# Designing a minibinder for a clostridial N-acetyl transferase

The target is the pseudaminic acid biosynthesis N-acetyl transferase from Clostridia, possibly one domain of it: MFDIELLIDDIRLSSVEKEDVQIIKDWMQEEMNSKNSELWTDISELDDRFLEYYMSENEFFLKVIKNNKLVGILKGRVEFKKPNDVFIGCFILDCNLRGEGLGSRILLETIKYFEKNFGIYNFYTSIIDGSKEAIKFWTKNSFVLHRISRNFFNIKGKERDMLIFKRLEKSQC

The starting design is a 69-residue minibinder: SIPDSYELLEEKTYKLKNGETAVLEIYYDKEDKEYHLRVVLEDVKDEEKALRRAKEIAQPFLKIWEEKR

Structure prediction before any mutation:
């Protein structure tokens, strides 16, 4: 696991531990009942996803805690190759907290954390084509379309592209 | 349909606990000289869950695919 701990005012991001898995499963079930777009994985698969993350030096899996309550998750990979990159695979925030800029604040402070502590300035995410809300969120945060894998997803003959977005480099000073 | 210029390089099958199947495919397009990642989803009962799993399956290969550009 790639271990991270970050405090953003009253919000704590920290690495998911084994004891958190059931709490996350329960939270994901509640999110699915209200709005399930952009959920990162099937709840029945979460134990396997935790083991993969825990055994991988490059994966981070963060719980987002506000007022001692789980309100989101942030998962991705760090690649220490030339250049060093972060690929954000999943960012889910409690639907009741959306629309107040909290998601952007968490994302930007996480980016600053990687820049400051590891000297990483290349940030990517992937979006399934047709997710207008996801495109809007990432574009608002200075991610721009970088590459398209056409016909990436094939579901009984229905094909959908995968969009790779890359964050525009900002002024360092 | 897969274009004739595409050459299959790698194929991995993933069985999901809900009975759905995902097949990761890596192609090389000989005409454009570009790598392609594709996930084929079979026996899908919940499209949105299957798409999320497919995105997760592809995640480790995104860096390699980006480097081949």
């Amino acid at each position: 696991m790639f271990d991270i701990e970050l405090l953003i005012d009253d919000i704590r991001l920290s690495s998911v531990e084994k004891e958190d898995v059931q709490i996350i499963k329960d939270w994901m079930q509640e999110e699915m009942n209200s709005k399930n777009s952009e959920l990162w994985t099937d709840i029945s698969e979460l134990d396997d996803r935790f083991l993969e993350y825990y055994m991988s030096e490059n994966e981070f899996f963060l719980k987002v805690i506000k007022n001692n309550k789980l309100v989101g998750i942030l998962k991705g990979r760090v690649e220490f190759k030339k250049p060093n990159d972060v690929f954000i695979g999943c960012f889910i925030l409690d639907c009741n907290l959306r629309g107040e800029g909290l998601g952007s604040r968490i994302l930007l402070e996480t980016i600053k954390y990687f820049e400051k502590n590891f000297g990483i300035y290349n940030f990517y995410t992937s979006i399934i084509d047709g997710s207008k809300e996801a495109i809007k969120f990432w574009t608002k945060n200075s991610f721009v379309l970088h590459r398209i894998s056409r016909n990436f997803f094939n579901i009984k003959g229905k094909e959908r592209d995968m969009l790779i977005f890359k964050r525009l480099e900002k002024s360092q000073c | 349909s897969i274009p004739d210029s595409y050459e299959l390089l790698e194929e991995k099958t993933y069985k999901l606990k809900n009975g759905e199947t995902a097949v990761l495919e890596i192609y090389y397009d000989k005409e454009d000289k570009e790598y392609h990642l594709r996930v084929v989803l079979e026996d899908v009962k919940d499209e949105e869950k299957a798409l999320r799993r497919a995105k997760e399956i592809a995640q480790p290969f995104l860096k390699i695919w980006e480097e081949k550009r």

The target site includes a loop and helix spanning W40 to E52, strands carrying R77, F87, Y124 and S126, and a stretch of strand and loop from H146 to I164. Nothing here is measured: the structures are computed, and every effect on binding is a judgement drawn from a modelled interface.

Each step mutates the current lead, and its mutations carry forward only if the variant takes over as lead. Residues belong to the binder unless marked as the target's.

## The binder helix

Step 1. Does binding get worse or better with K49W?

Prediction: Much better, most likely. The starting design has no reliable placement on the target, whereas W49, in the helix, rests against target D42 and E45. Its broad ring may supply a docking surface that the flexible lysine lacks. This variant becomes the current lead.

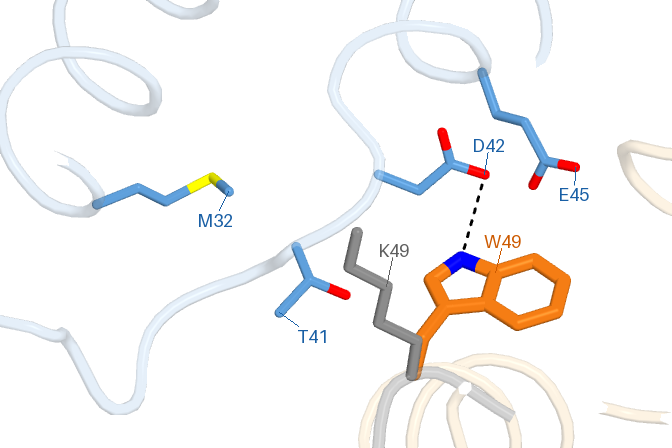
K49W near target T41, D42 and E45, with the old side chain gray, the new one orange and target residues blue. Only one of the repeated predictions is pictured each time, with dashes for its possible hydrogen bonds; a bond that most other predictions lack is treated as absent in the text.

Step 2. What does R53Q do to binding?

Prediction: Decline, and a large one. The helix's R53 lies close to the similarly charged target R49, while Q53 only grazes target T41 and E45. Relieving that repulsion might seem helpful, but W65 also loses its hold on target R147 and I148. The local contacts do not explain the drop.

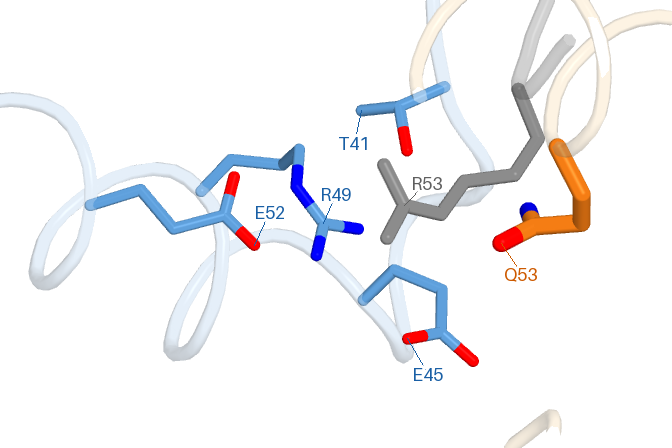
R53Q with target T41, E45, R49 and E52.

Step 3. Is E66L an improvement or a regression?

Prediction: Neither; it binds about on par. Late in the helix, E66 hydrogen-bonds to target H146 and forms a salt bridge with target R147. Leucine instead nestles against target F87, Y124, R147 and I164, with a backbone hydrogen bond to R147. Nonpolar packing apparently offsets the lost charge pair. The current lead keeps E66.

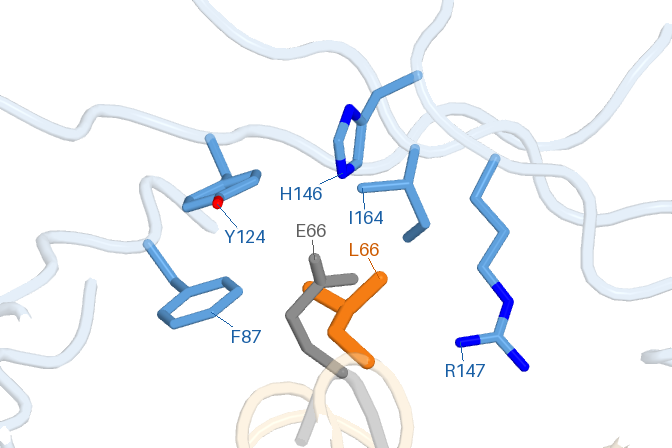
E66L among target F87, Y124, H146, R147 and I164.

Step 4. What is the binding verdict on L51A with E67Q?

Prediction: Unfavorable, with much weaker binding. In the helix, A51 still touches target I128 and F153, as leucine does, but offers far less nonpolar surface. In the tail, Q67 loses the glutamate's faint contact with target K81. A poorly filled hydrophobic patch is a plausible cause, though neither mutation is tested alone.

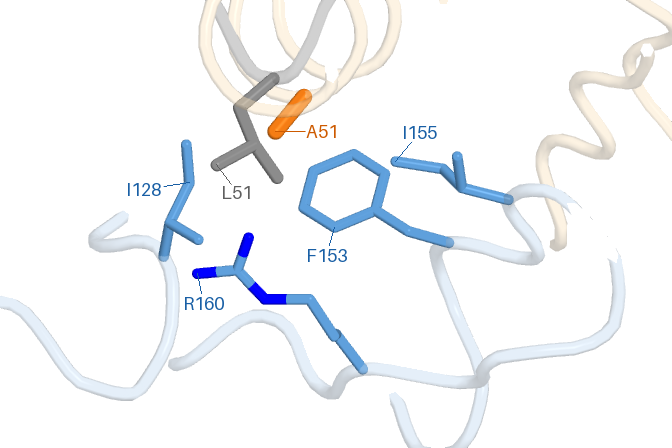
L51A beside target I128, F153, I155 and R160.

## Around target F152 and the D42 loop

Step 5. Following L37I, R53Q and A58S, how does the binder compare with the current lead?

Prediction: It binds far better. The pose shifts. On the third strand, position 37 trades a backbone hydrogen bond to target S149 for packing on target F152, a ring that helix position 58 touches as either alanine or serine. Q53 leaves target R49 and hydrogen-bonds to target T41, D42 and the S44 backbone, while E47 gains a salt bridge to target K158.

Since R53Q alone fares badly, its value seems to depend on its companions or the new pose. All three mutations enter the current lead.

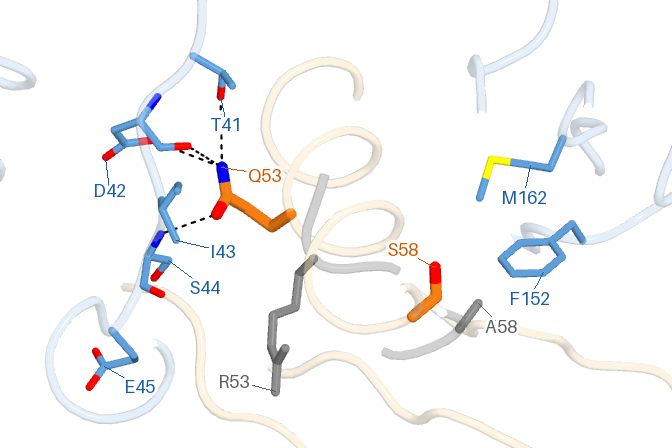
R53Q and A58S with target T41, D42, S44 and F152.

## Charged edges of the site

Step 6. With L16F and I57R, does the binder hold the target more tightly?

Prediction: No, far less tightly. Position 16, on the first strand, only skims target E45 with either side chain. In the helix, I57 brushes target R49, whereas R57 forms a salt bridge with target E52 but presses its positive charge against that arginine. Repulsion may outweigh the new pairing, and Y14 also loses contact with target R49.

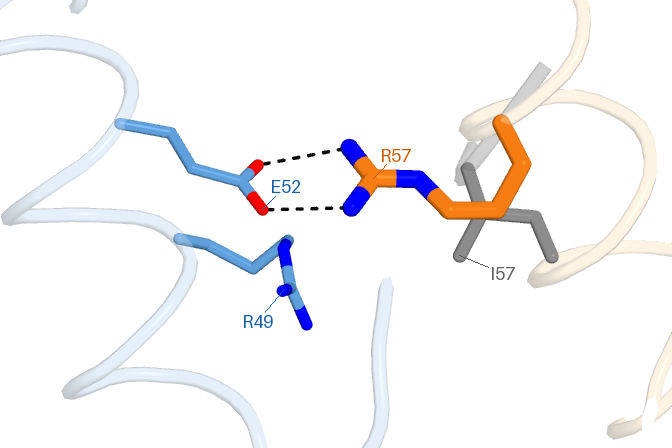
I57R next to target R49 and E52.

Step 7. Do E47A and R69P make binding worse or better?

Prediction: Much worse, most likely. Early in the helix, E47 lies against target I155 and forms salt bridges with target K156 and K158. Alanine has neither the reach nor the charge to do this. At the binder's tip, P69 removes a positive charge near target R147 and makes no lasting contact. The lost salt bridges are the likelier cause.

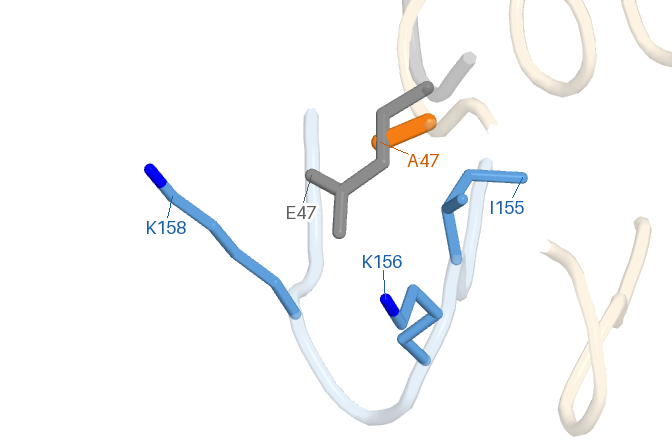
E47A facing target I155, K156 and K158.

## The middle and end of the helix

Step 8. What verdict describes binding after L51I, K55V and E56M?

Prediction: Decline, a steep one. The variant has no dependable pose. In the current lead, L51 packs against target F153 and I155, and E56 pairs with target K75. K55 stretches across target I128, F153 and M162 to hydrogen-bond with the backbone of target G89 and S126. Valine cannot match that reach, and the branching of valine and isoleucine suits a helix less well. Any of these changes could contribute.

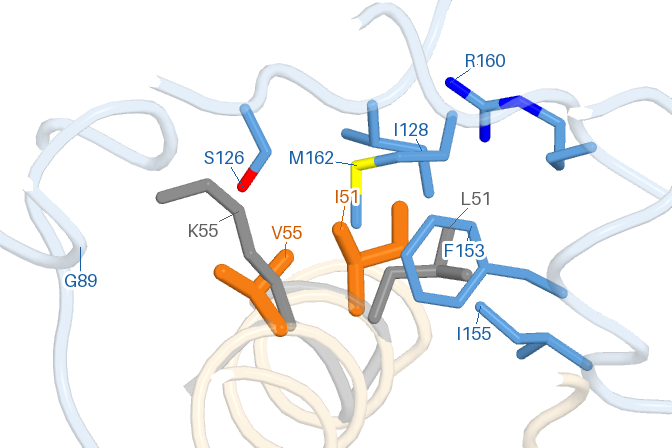
K55V and L51I near target G89, S126, I128, F153 and I155.

Step 9. Taken together, are K63R, E66Y and E67D an improvement or a regression?

Prediction: A large regression. R63 keeps the lysine's contact with target E79 and pairs with target D85, but nears the positive target K81. Y66 packs against target F87, Y124 and I164, giving up the salt bridge that E66 makes with target K81 in this pose. D67 approaches the negative target D85, where E67 has no stable contact. The new repulsions may outweigh the added packing.

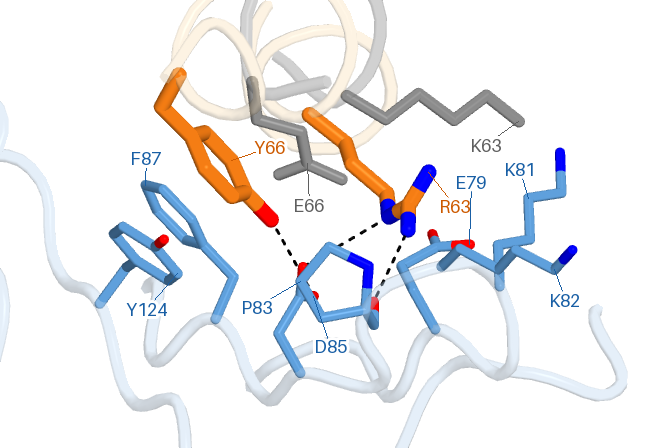
E66Y and K63R around target E79, K81, D85, F87 and Y124.

Step 10. What is the verdict on E48Q, Q53S and E66D?

Prediction: Unfavorable, with far weaker binding. No reliable pose emerges. Q48 lacks the charge that pairs E48 with target R160, and S53 may be too short for the glutamine's hydrogen bonds around target D42. D66 keeps its charge but has less reach toward target K81 and F87. These helix mutations cannot be judged separately.

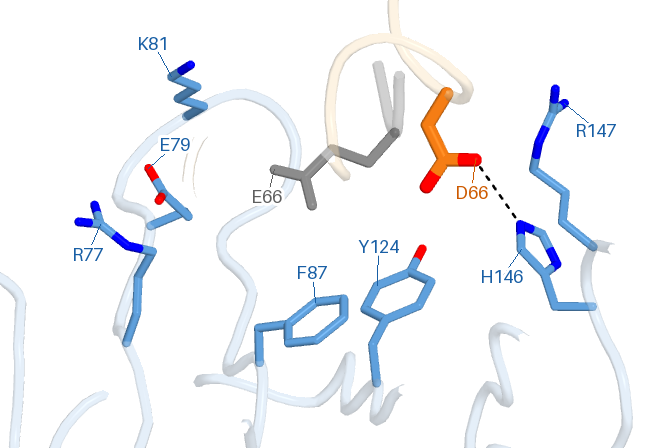
E66D near target E79, K81, F87 and Y124.

Step 11. After W49L and W65L, how does the binder compare with the current lead?

Prediction: It binds better. L49 gives up the tryptophan's hydrogen bond to target D42 but packs against target T41 and D42. L65 keeps the contacts with target R147 and I164 and adds a backbone hydrogen bond to R147. K17 also settles against target S44 and E45. Leucines may let the helix seat more comfortably while keeping these positions nonpolar. Both join the current lead, with the credit undivided.

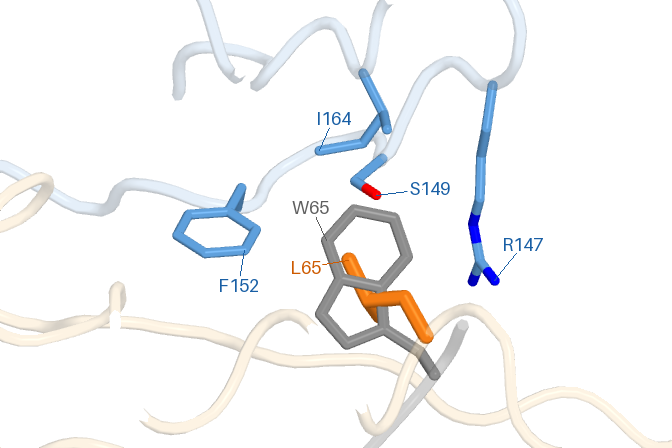
W65L beside target R147, S149, F152 and I164.

Step 12. Does the variant with S58Q and P60R bind more tightly?

Prediction: No, much less tightly. Its placement becomes uncertain. In the current lead, the small S58 sits against target F152 and P60 against target R77. Glutamine may crowd the ring, while arginine would bring like charges together and remove any bend that proline gives the helix.

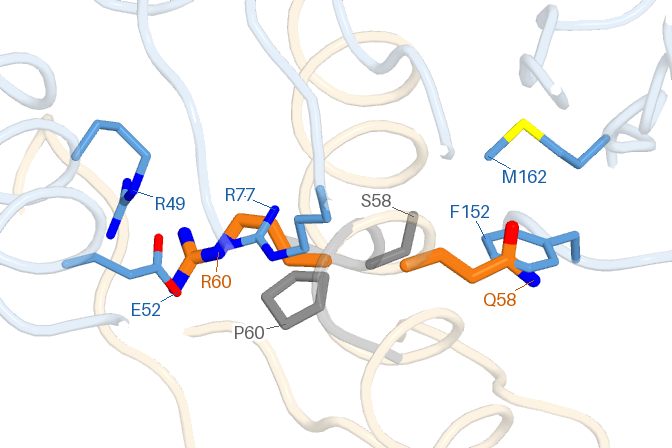
P60R and S58Q laid onto the earlier design's pose, with target R49, R77 and F152.

## The strand pairing and its surroundings

Step 13. Does L41Y leave binding worse or better?

Prediction: Much worse, most likely. On the third strand, L41 pairs backbone to backbone with target N154 and K156 and packs against target I155. Tyrosine adds contact with target F153 but loses the backbone bond to target K156, and E47's salt bridge to that lysine goes too. The bulkier ring probably pries open this end of the pairing.

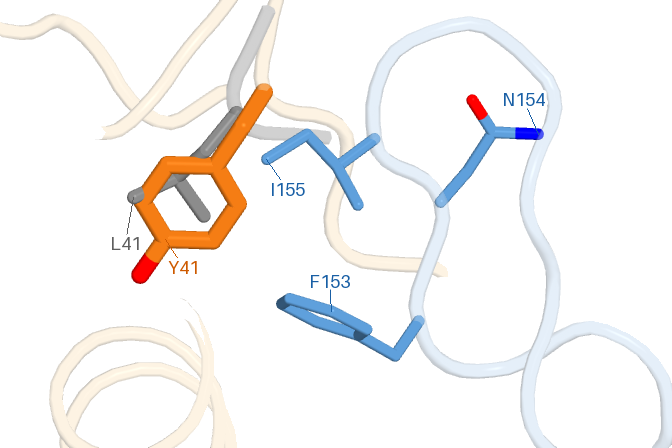
L41Y against target F153, N154 and I155.

Step 14. How does binding respond to A50R and K55R?

Prediction: Decline, by a wide margin. In the helix, A50 fits against target I155, which R50 hardly reaches. R55 adds hydrogen bonds to target G89 and S126 but loses the lysine's packing on target M162. Snug fit may matter more here than extra polar bonds, though either arginine could be responsible.

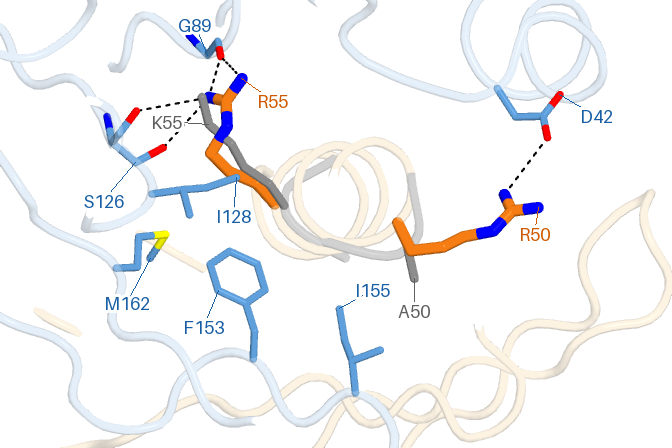
K55R and A50R with target G89, S126, F153, I155 and M162.

Step 15. Is the combination of V39L, A50L and A54I an improvement or a regression?

Prediction: A major regression. The variant finds no trustworthy pose. In the current lead, V39 pairs with the backbone of target F152 and N154, while A50 and A54 in the helix touch target I155 and F153, respectively. All three mutations add bulk, which probably overfills the space where strand, helix and target meet.

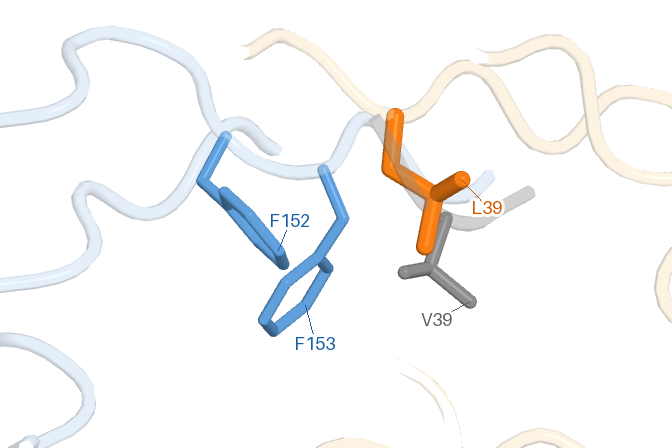
V39L beside target F152 and F153.

Step 16. What is the binding verdict on K17P, I37L and Q59E?

Prediction: Unfavorable, with much weaker binding. In its loop, P17 touches target D42 and S44 but loses the lysine's salt bridge to target D48 and backbone hydrogen bond to target E45. L37 still contacts target F152. In the helix, E59 touches target G89 but drops Q59's hydrogen bond to target S126. The lost polar contacts plausibly account for the decline.

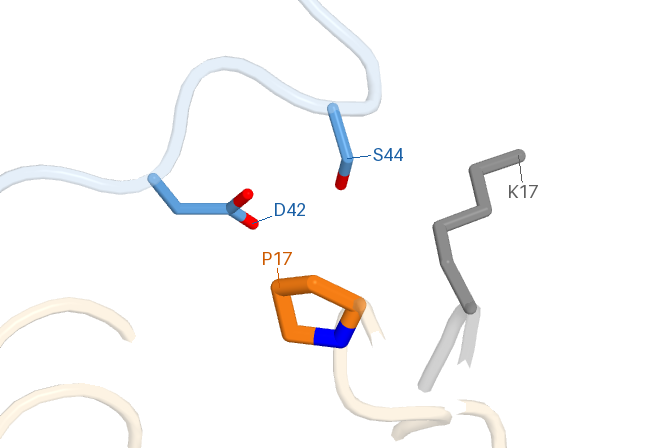
K17P with target D42 and S44, the old binder laid onto the new pose.

## What this target wants

The best design comes from step 11 and carries L37I, K49L, R53Q, A58S and W65L: SIPDSYELLEEKTYKLKNGETAVLEIYYDKEDKEYHIRVVLEDVKDEELALRQAKEISQPFLKILEEKR

It has a confidently modelled interface and is predicted to bind far better than the start.

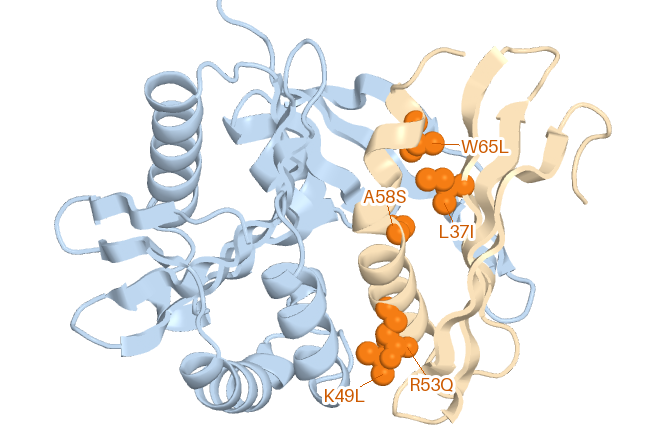
The whole final complex, with the target pale blue, the binder pale orange and side chains that differ from the start as orange spheres.

The predictions favor a binder strand that pairs with target F152 to K156, using V39 and L41, with I37 against target F152. Beside it, they favor small residues at helix positions 50, 54 and 58, leucine at 51 against target I128 and F153, and a long, slender lysine at 55 reaching target S126. Leucines at 49 and 65 are preferred, as a pair, to tryptophans.

Around this core, the favored design sets E47 against target K156 and K158, K17 against target D48, and Q59 against target S126. Q53 succeeds only in combination and has no steady contact in the final model. Position 66 tolerates glutamate or leucine, at least in the earlier pose.

The predictions argue against an aromatic ring at 41, extra bulk where strand and helix meet, shortening the side chains at 47, 51 and 55, and positive charge near target R49 or R77. Apart from L41Y, these warnings rest on combined mutations, so they are less certain for any single position.